The target, 3-dehydroquinate dehydratase from Sulfurovum sp.: MKIVVIQGPNLNMLGIREQNIYGPMKLEDIHKQMKGFAEQNKLEIEFFQSNLEGEIVDRIQECIGDADGIIINPAAYTHTSIAIRDAIAAVQLPTLEVHLSNIHQREEFRHKSLIAPVCAGQIVGMGPFGYHLAMVGMTQILSEVAAMREQQAKAQAAAQQK

The starting design, a 69-residue minibinder: HGYKITIIFKDDDGKEIGRKIAESEDAKNEGIIKFKVSEKQPGVSSSLISALGNAVELVKLYKEWLDSR

Computed backbone of the complex, before any changes:
């Protein structure tokens, strides 16, 4: 099973600027930790970062027939992008929203997430640990999907025997 | 750096229906996790609650994560 991790605008600058807000870890370091966790759990993982709303929308759409779950930090687009919200709703994949900082303790225009209503959960204010929690949660979701598929296959086989 | 971890459970309309809180001894930061408890996708909701729905276990996971870095 495969997870796609989508990182929005300016997240490629982590560890370079505003370390007092986001800490010293670079995006690459976060991705290495997530990849290590995925390998231990026999999950495929792919990373994507873009500053462009349309590229993020396109990448979400490409998850149809490719990925089983989405972890997204939409960054600034969290508060403005109906397009990203609608793309997530359309693909109907389990999606977890992550933010490094607690967006509810910052400027008032950051308090509302347009993305949260189409996600299964939102994780804020835990720094890079928030991505680890998203991996733990998504791994459990995908494990339950696989278990339900196996039970359905056994039930169908049993019914066919009589 | 320790965390105060707040878990908030919400229904499909965004209404809070419950919360749990735990913190490490020297917590200086607050992290928030919000789950949608949905009757439309009950398998997804139950999976998230099973994995992440215990604030004390999340503090333990934080310590394990720090040690594995």
């Amino acid at each position: 099973m495969k997870i796609v991790v989508i990182q929005g605008p300016n997240l490629n600058m982590l560890g370079i600027r505003e370390q007092n807000i986001y800490g010293p870890m670079k995006l690459e370091d976060i991705h290495k930790q997530m990849k290590g966790f995925a390998e231990q759990n026999k999950l495929e993982i792919e990373f994507f970062q873009s500053n462009l709303e349309g590229e993020i929308v396109d990448r979400i759409q490409e998850c149809i027939g490719d990925a089983d779950g989405i972890i997204i930090n939409p960054a600034a687009y969290t508060h403005t992008s109906i397009a990203i919200r609608d793309a997530i709703a359309a693909v109907q994949l389990p999606t977890l929203e992550v933010h490094l900082s607690n967006i509810h303790q910052r400027e008032e225009f950051r308090h509302k997430s347009l993305i949260a209503p189409v996600c299964a959960g939102q994780i804020v204010g835990m720094g890079p640990f928030g991505y680890h929690l998203a991996m733990v949660g998504m791994t459990q979701i995908l494990s339950e999907v696989a278990a339900m598929r196996e039970q359905q296959a056994k039930a169908q086989a049993a019914a066919q025997q009589k | 750096h320790g965390y105060k971890i707040t878990i908030i459970f919400k229904d499909d309309d965004g209404k809070e229906i419950g919360r749990k809180i735990a913190e490490s001894e020297d917590a200086k930061n607050e992290g928030i996790i919000k789950f949608k408890v949905s009757e439309k996708q009950p398998g997804v909701s139950s999976s998230l609650i099973s994995a992440l729905g215990n604030a004390v276990e999340l503090v333990k996971l934080y310590k394990e994560w720090l040690d594995s870095r």

The site combined an exposed strand edge with a largely hydrophobic surface. Binder strand 3 paired with target A120, Q122 and V124 through backbone hydrogen bonds. Binder helix 1 lay against the target helix carrying L133 to I141, while strand 1 and helix 2 covered target M126, P128 and F129. All structures and binding outcomes here came from computation, not from experiment.

## Mutant 1: G31A, K34T, W65Y

With G31A and K34T in strand 3 and W65Y in helix 2, the modelled interface deteriorated. T34 kept the backbone pairing but lost lysine's hydrogen bond to target H104. Y65 traded contact with target P128 and H132 for a hydrogen bond to Q33. A31 pressed against target G125 and M126, while binder Y3 lost its hydrogen bond to M126 and I33 its packing there, possibly because the new methyl crowded that loop.

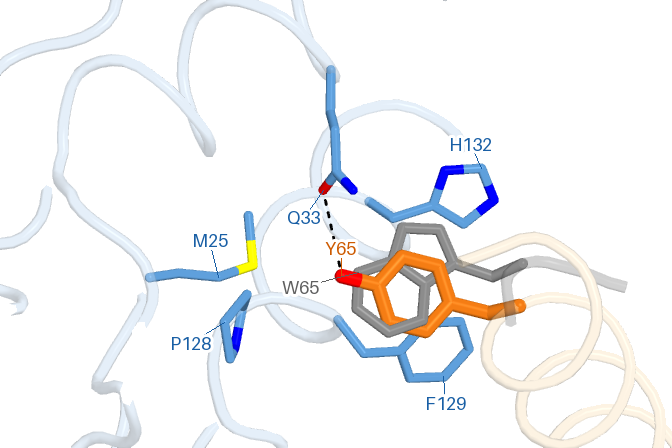
W65Y beside target M25, Q33, P128, F129 and H132, with the old side chain gray, the new one orange and target residues blue. The close-ups each come from a single predicted structure, whose polar contacts are dashed; the description keeps to bonds found in a majority of the models.

## Mutant 2: Y3L, S47A

Y3L in strand 1 and S47A in helix 1 were predicted to improve binding greatly. L3 gave up a hydrogen bond to the backbone of target M126, but still touched that residue and reached F129. A47 added target E144 to its contacts with Q140 and I141. Leucine may fit the nonpolar patch better, and alanine generally stabilizes helices, though their effects were not separated. This became the working design.

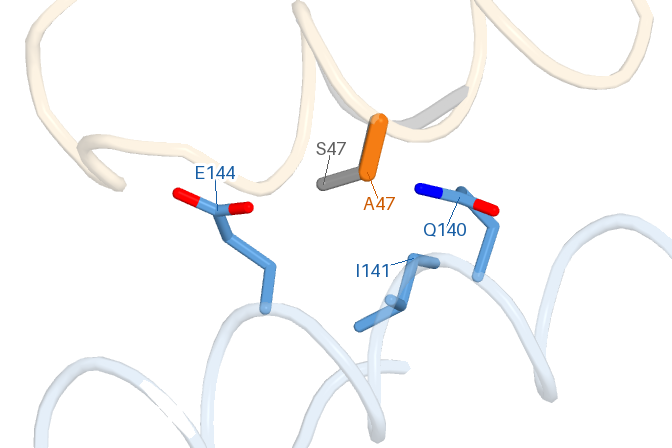
S47A beside target Q140, I141 and E144.

## Mutant 3: L61Q, W65Y, L66Y

These three helix 2 replacements left the score essentially unchanged and were not kept. Y65 hydrogen-bonded to target Q33, and Y66 to the backbone of M126 and F129, where L66 had made no lasting contact. Q61 retained target F129 but lost H132, so gains and losses may have cancelled.

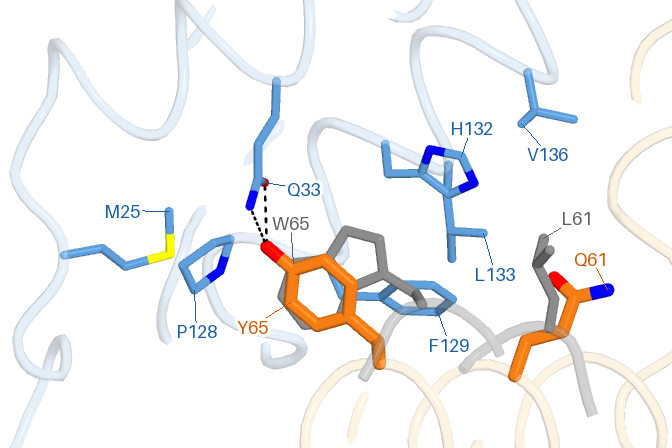
W65Y and L61Q near target Q33, P128, F129, H132 and L133.

## Mutant 4: K34T, L61Q, L66Y

Combining K34T with L61Q and L66Y had a neutral predicted effect, and the working design stood. T34 lost target H104, Q61 only grazed F129 and L133, and Y66 found no stable partner this time. Neither the H104 bond nor leucine at binder position 61 appeared essential.

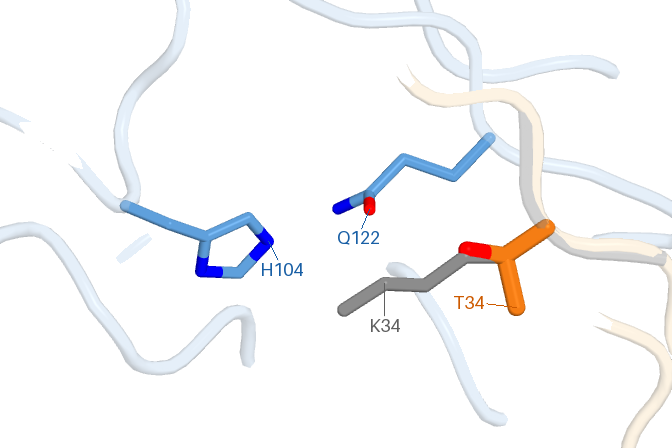
K34T beside target H104 and Q122.

## Mutant 5: K36I, L61N, Y62G

The modelled interaction got much weaker with K36I in strand 3 and L61N and Y62G in helix 2. I36 kept its backbone pairing with target A120 but lost the hydrogen bond to P117. N61 and G62 both let go of target F129, and helix 1 lost some packing on L96 and I141. Uncovering F129 was a plausible cost, as was putting glycine in a helix, but no single replacement could be blamed.

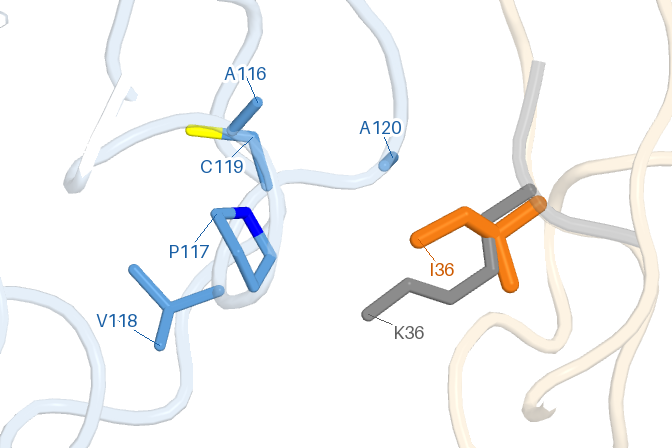
K36I beside target residues A116 to A120.

## Mutant 6: E30V, K34F, W65Y

E30V and K34F in strand 3, together with W65Y, were inferior by the score. Valine could not reproduce glutamate's hydrogen bond to target Q105, and F34 lay against H104 and Q122 without lysine's bond to H104. Y65 again bonded to target Q33. Losing both polar links to the H104 and Q105 loop may have outweighed that gain.

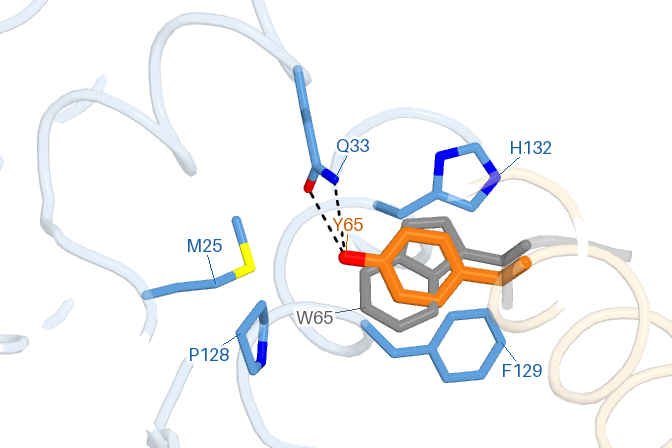
W65Y among target M25, Q33, P128, F129 and H132.

## Mutant 7: I5L, E30D, W65Y

The predicted effect of I5L in strand 1, with E30D and W65Y, was negative. L5 still touched target M126, D30 kept the Q105 bond and added a backbone hydrogen bond to N102, and Y65 bonded to Q33. These local contacts did not explain the decline. Farther away, binder L48 lost target I141 and binder L61 lost target H132, hinting at a small shift in fit.

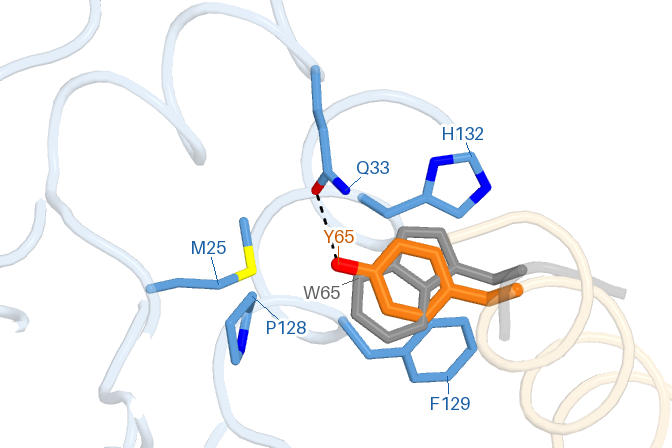
W65Y with target M25, Q33, P128, F129 and H132.

## Mutant 8: K34S, P42W, L48Q

K34S, with P42W and L48Q in helix 1, was predicted to impair binding severely. L48 had filled a hydrophobic pocket formed by target L96, A120, G137 and I141, whereas Q48 bonded to Q140 and E144 outside it. W42 made new contacts around target P94, S34 lost H104, and binder A47 and A51 came away from target Q140. A polar residue at the pocket was a likely cause, although the bulky tryptophan could also have displaced the helix.

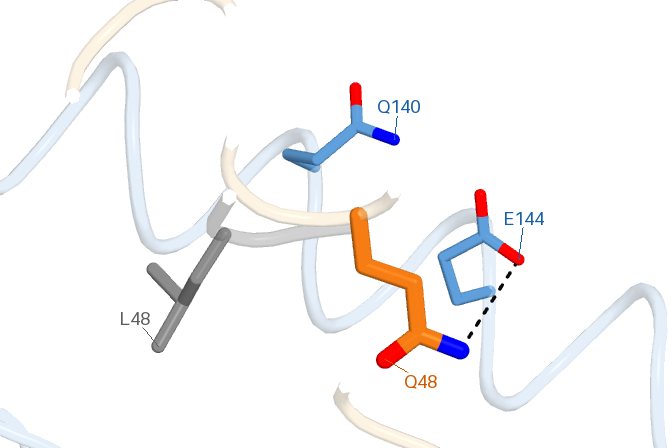
L48Q beside target Q140 and E144, with the old binder laid onto the new pose.

## Mutant 9: S50K, L66Y

S50K in helix 1 and L66Y made no appreciable difference to the score, so neither was retained. K50 formed a salt bridge with target E144 where serine had no steady partner, and Y66 stayed unengaged. Surface salt bridges often contribute little because water competes for both charges, which may have applied here.

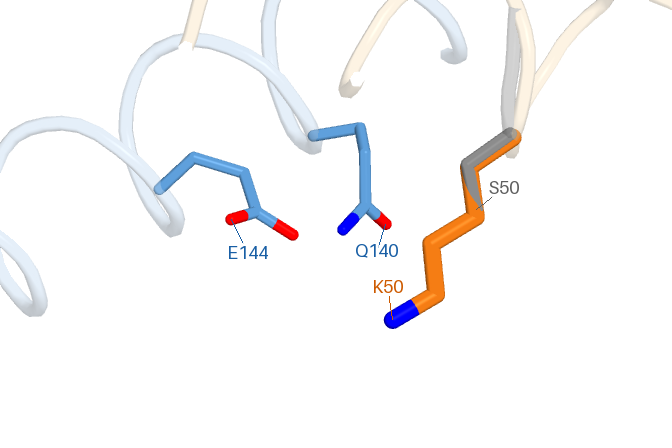
S50K beside target Q140 and E144.

## Mutant 10: K34T, W65Y

With K34T and W65Y, the modelled interaction held level, and the working design stayed. The bond to target H104 disappeared and one to Q33 appeared. Since this was mutant 1 without G31A, the alanine became the main suspect for that earlier decline, though the two backgrounds differed.

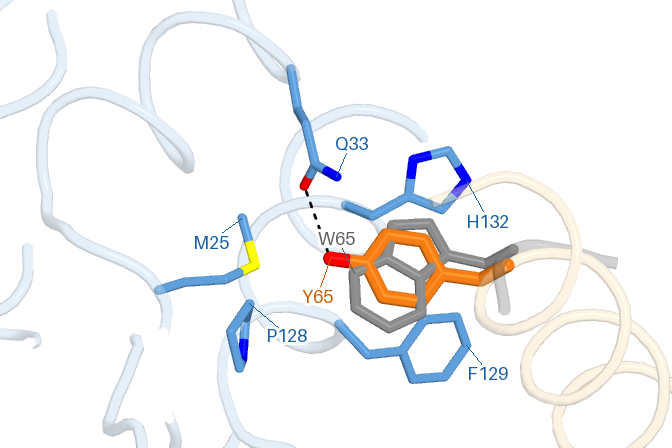
W65Y near target M25, Q33, P128, F129 and H132.

## Mutant 11: I5V, F35Y, L61Y

The modelled interface deteriorated when I5V and L61Y were combined with F35Y in strand 3. V5 remained on target M126, and Y35, like phenylalanine, only brushed A120 and G121. Y61 gained a hydrogen bond to target H132 and packing on L133 and V136. The contacts offered no clear cause, and showed that a more extensive interface need not score better.

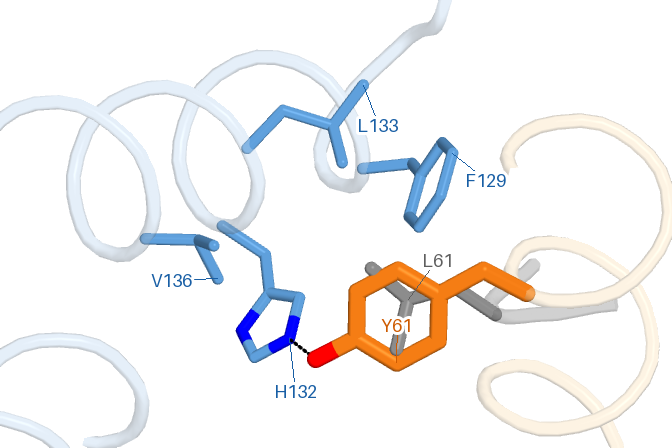
L61Y beside target F129, H132, L133 and V136.

## Mutant 12: I5L, K34I

I5L with K34I scored on a par with the working design and was set aside. L5 preserved the contact with target M126. I34 lost H104 but rested against Q122 and kept the backbone bond to it. That pairing survived every replacement at binder position 34, which may explain the tolerance seen here.

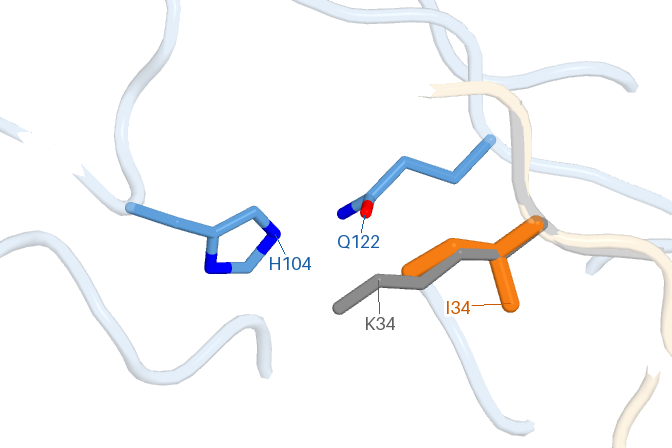
K34I beside target H104 and Q122.

## Mutant 13: F35I, S50K, W65Y

The mutant carrying F35I, S50K and W65Y was superior by the score and became the working design. K50 paired with target E144, and Y65 bonded to Q33 while losing P128. I35 hardly touched the target, but neighboring K36 gained a hydrogen bond to the backbone of target C119. S50K and W65Y had each appeared in neutral mutants, so the strand-favoring isoleucine may have helped, or the benefit may have required the combination.

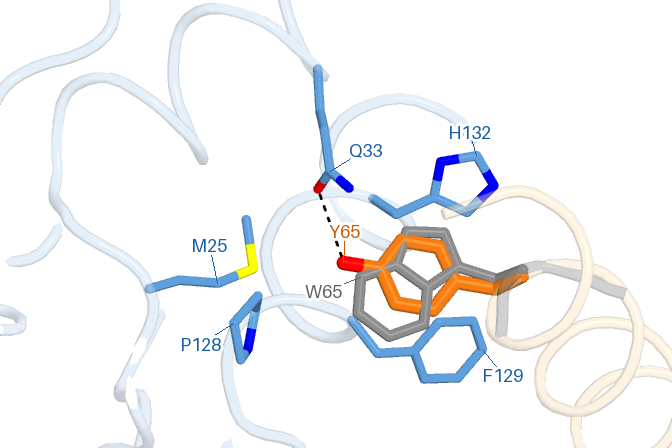
W65Y alongside target M25, Q33, P128, F129 and H132.

## Mutant 14: I5L, G43L, L66Y

Adding I5L, L66Y and the helix 1 replacement G43L made the modelled interaction slightly stronger, and all three were kept. Glycine had only skimmed target E144, whereas L43 lay against E144, V145 and M148. Y66 bonded to the backbone of target M126 and F129, and L5 stayed on M126. The added packing may have helped, partly offset by lost contacts with target H132.

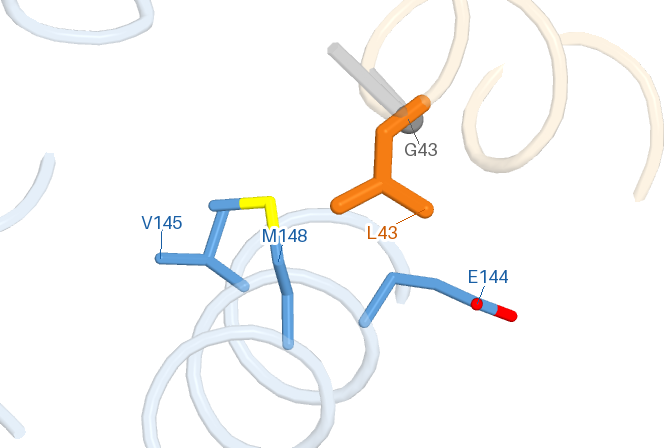
G43L beside target E144, V145 and M148.

## The resulting design

Mutant 14 was the best overall, predicted to bind far better than the start. It carried Y3L, I5L, F35I, G43L, S47A, S50K, W65Y and L66Y.

Its sequence: HGLKLTIIFKDDDGKEIGRKIAESEDAKNEGIIKIKVSEKQPLVSSALIKALGNAVELVKLYKEYYDSR

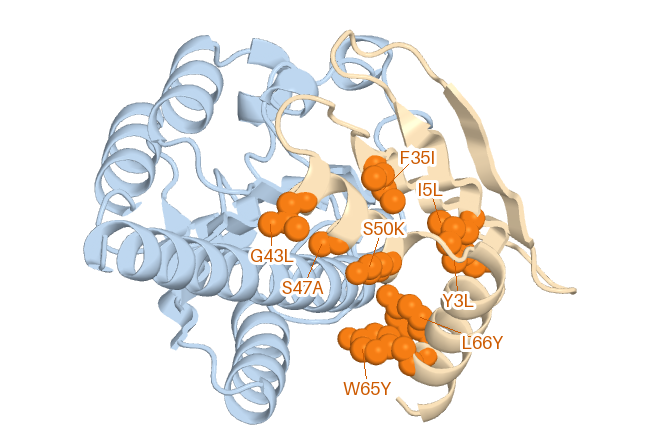
The final complex, with the target pale blue, the binder pale orange and side chains that differ from the start as orange spheres.

The predictions favored a binder that paired the backbone of positions 32, 34 and 36 with target V124, Q122 and A120, flanked by hydrophobic packing. On helix 1, that meant leucine at 48 in the pocket, alanine at 47 and 51, and nonpolar residues at 43, 44 and 52. Around target M126 and F129, the best design used leucine at binder positions 3, 5 and 61 and tyrosine at 62, 65 and 66. Binder E30, K34, K36 and K50 supplied polar contacts, although position 34 also accepted threonine or isoleucine.

The largest predicted losses came from mutants that made position 48 polar while enlarging 42, or stripped the packing at 61 and 62 while replacing K36. Both mutants that replaced E30 also scored lower, as did those containing G31A or L61Y. Because replacements always came in groups, these preferences for individual positions remained inferences.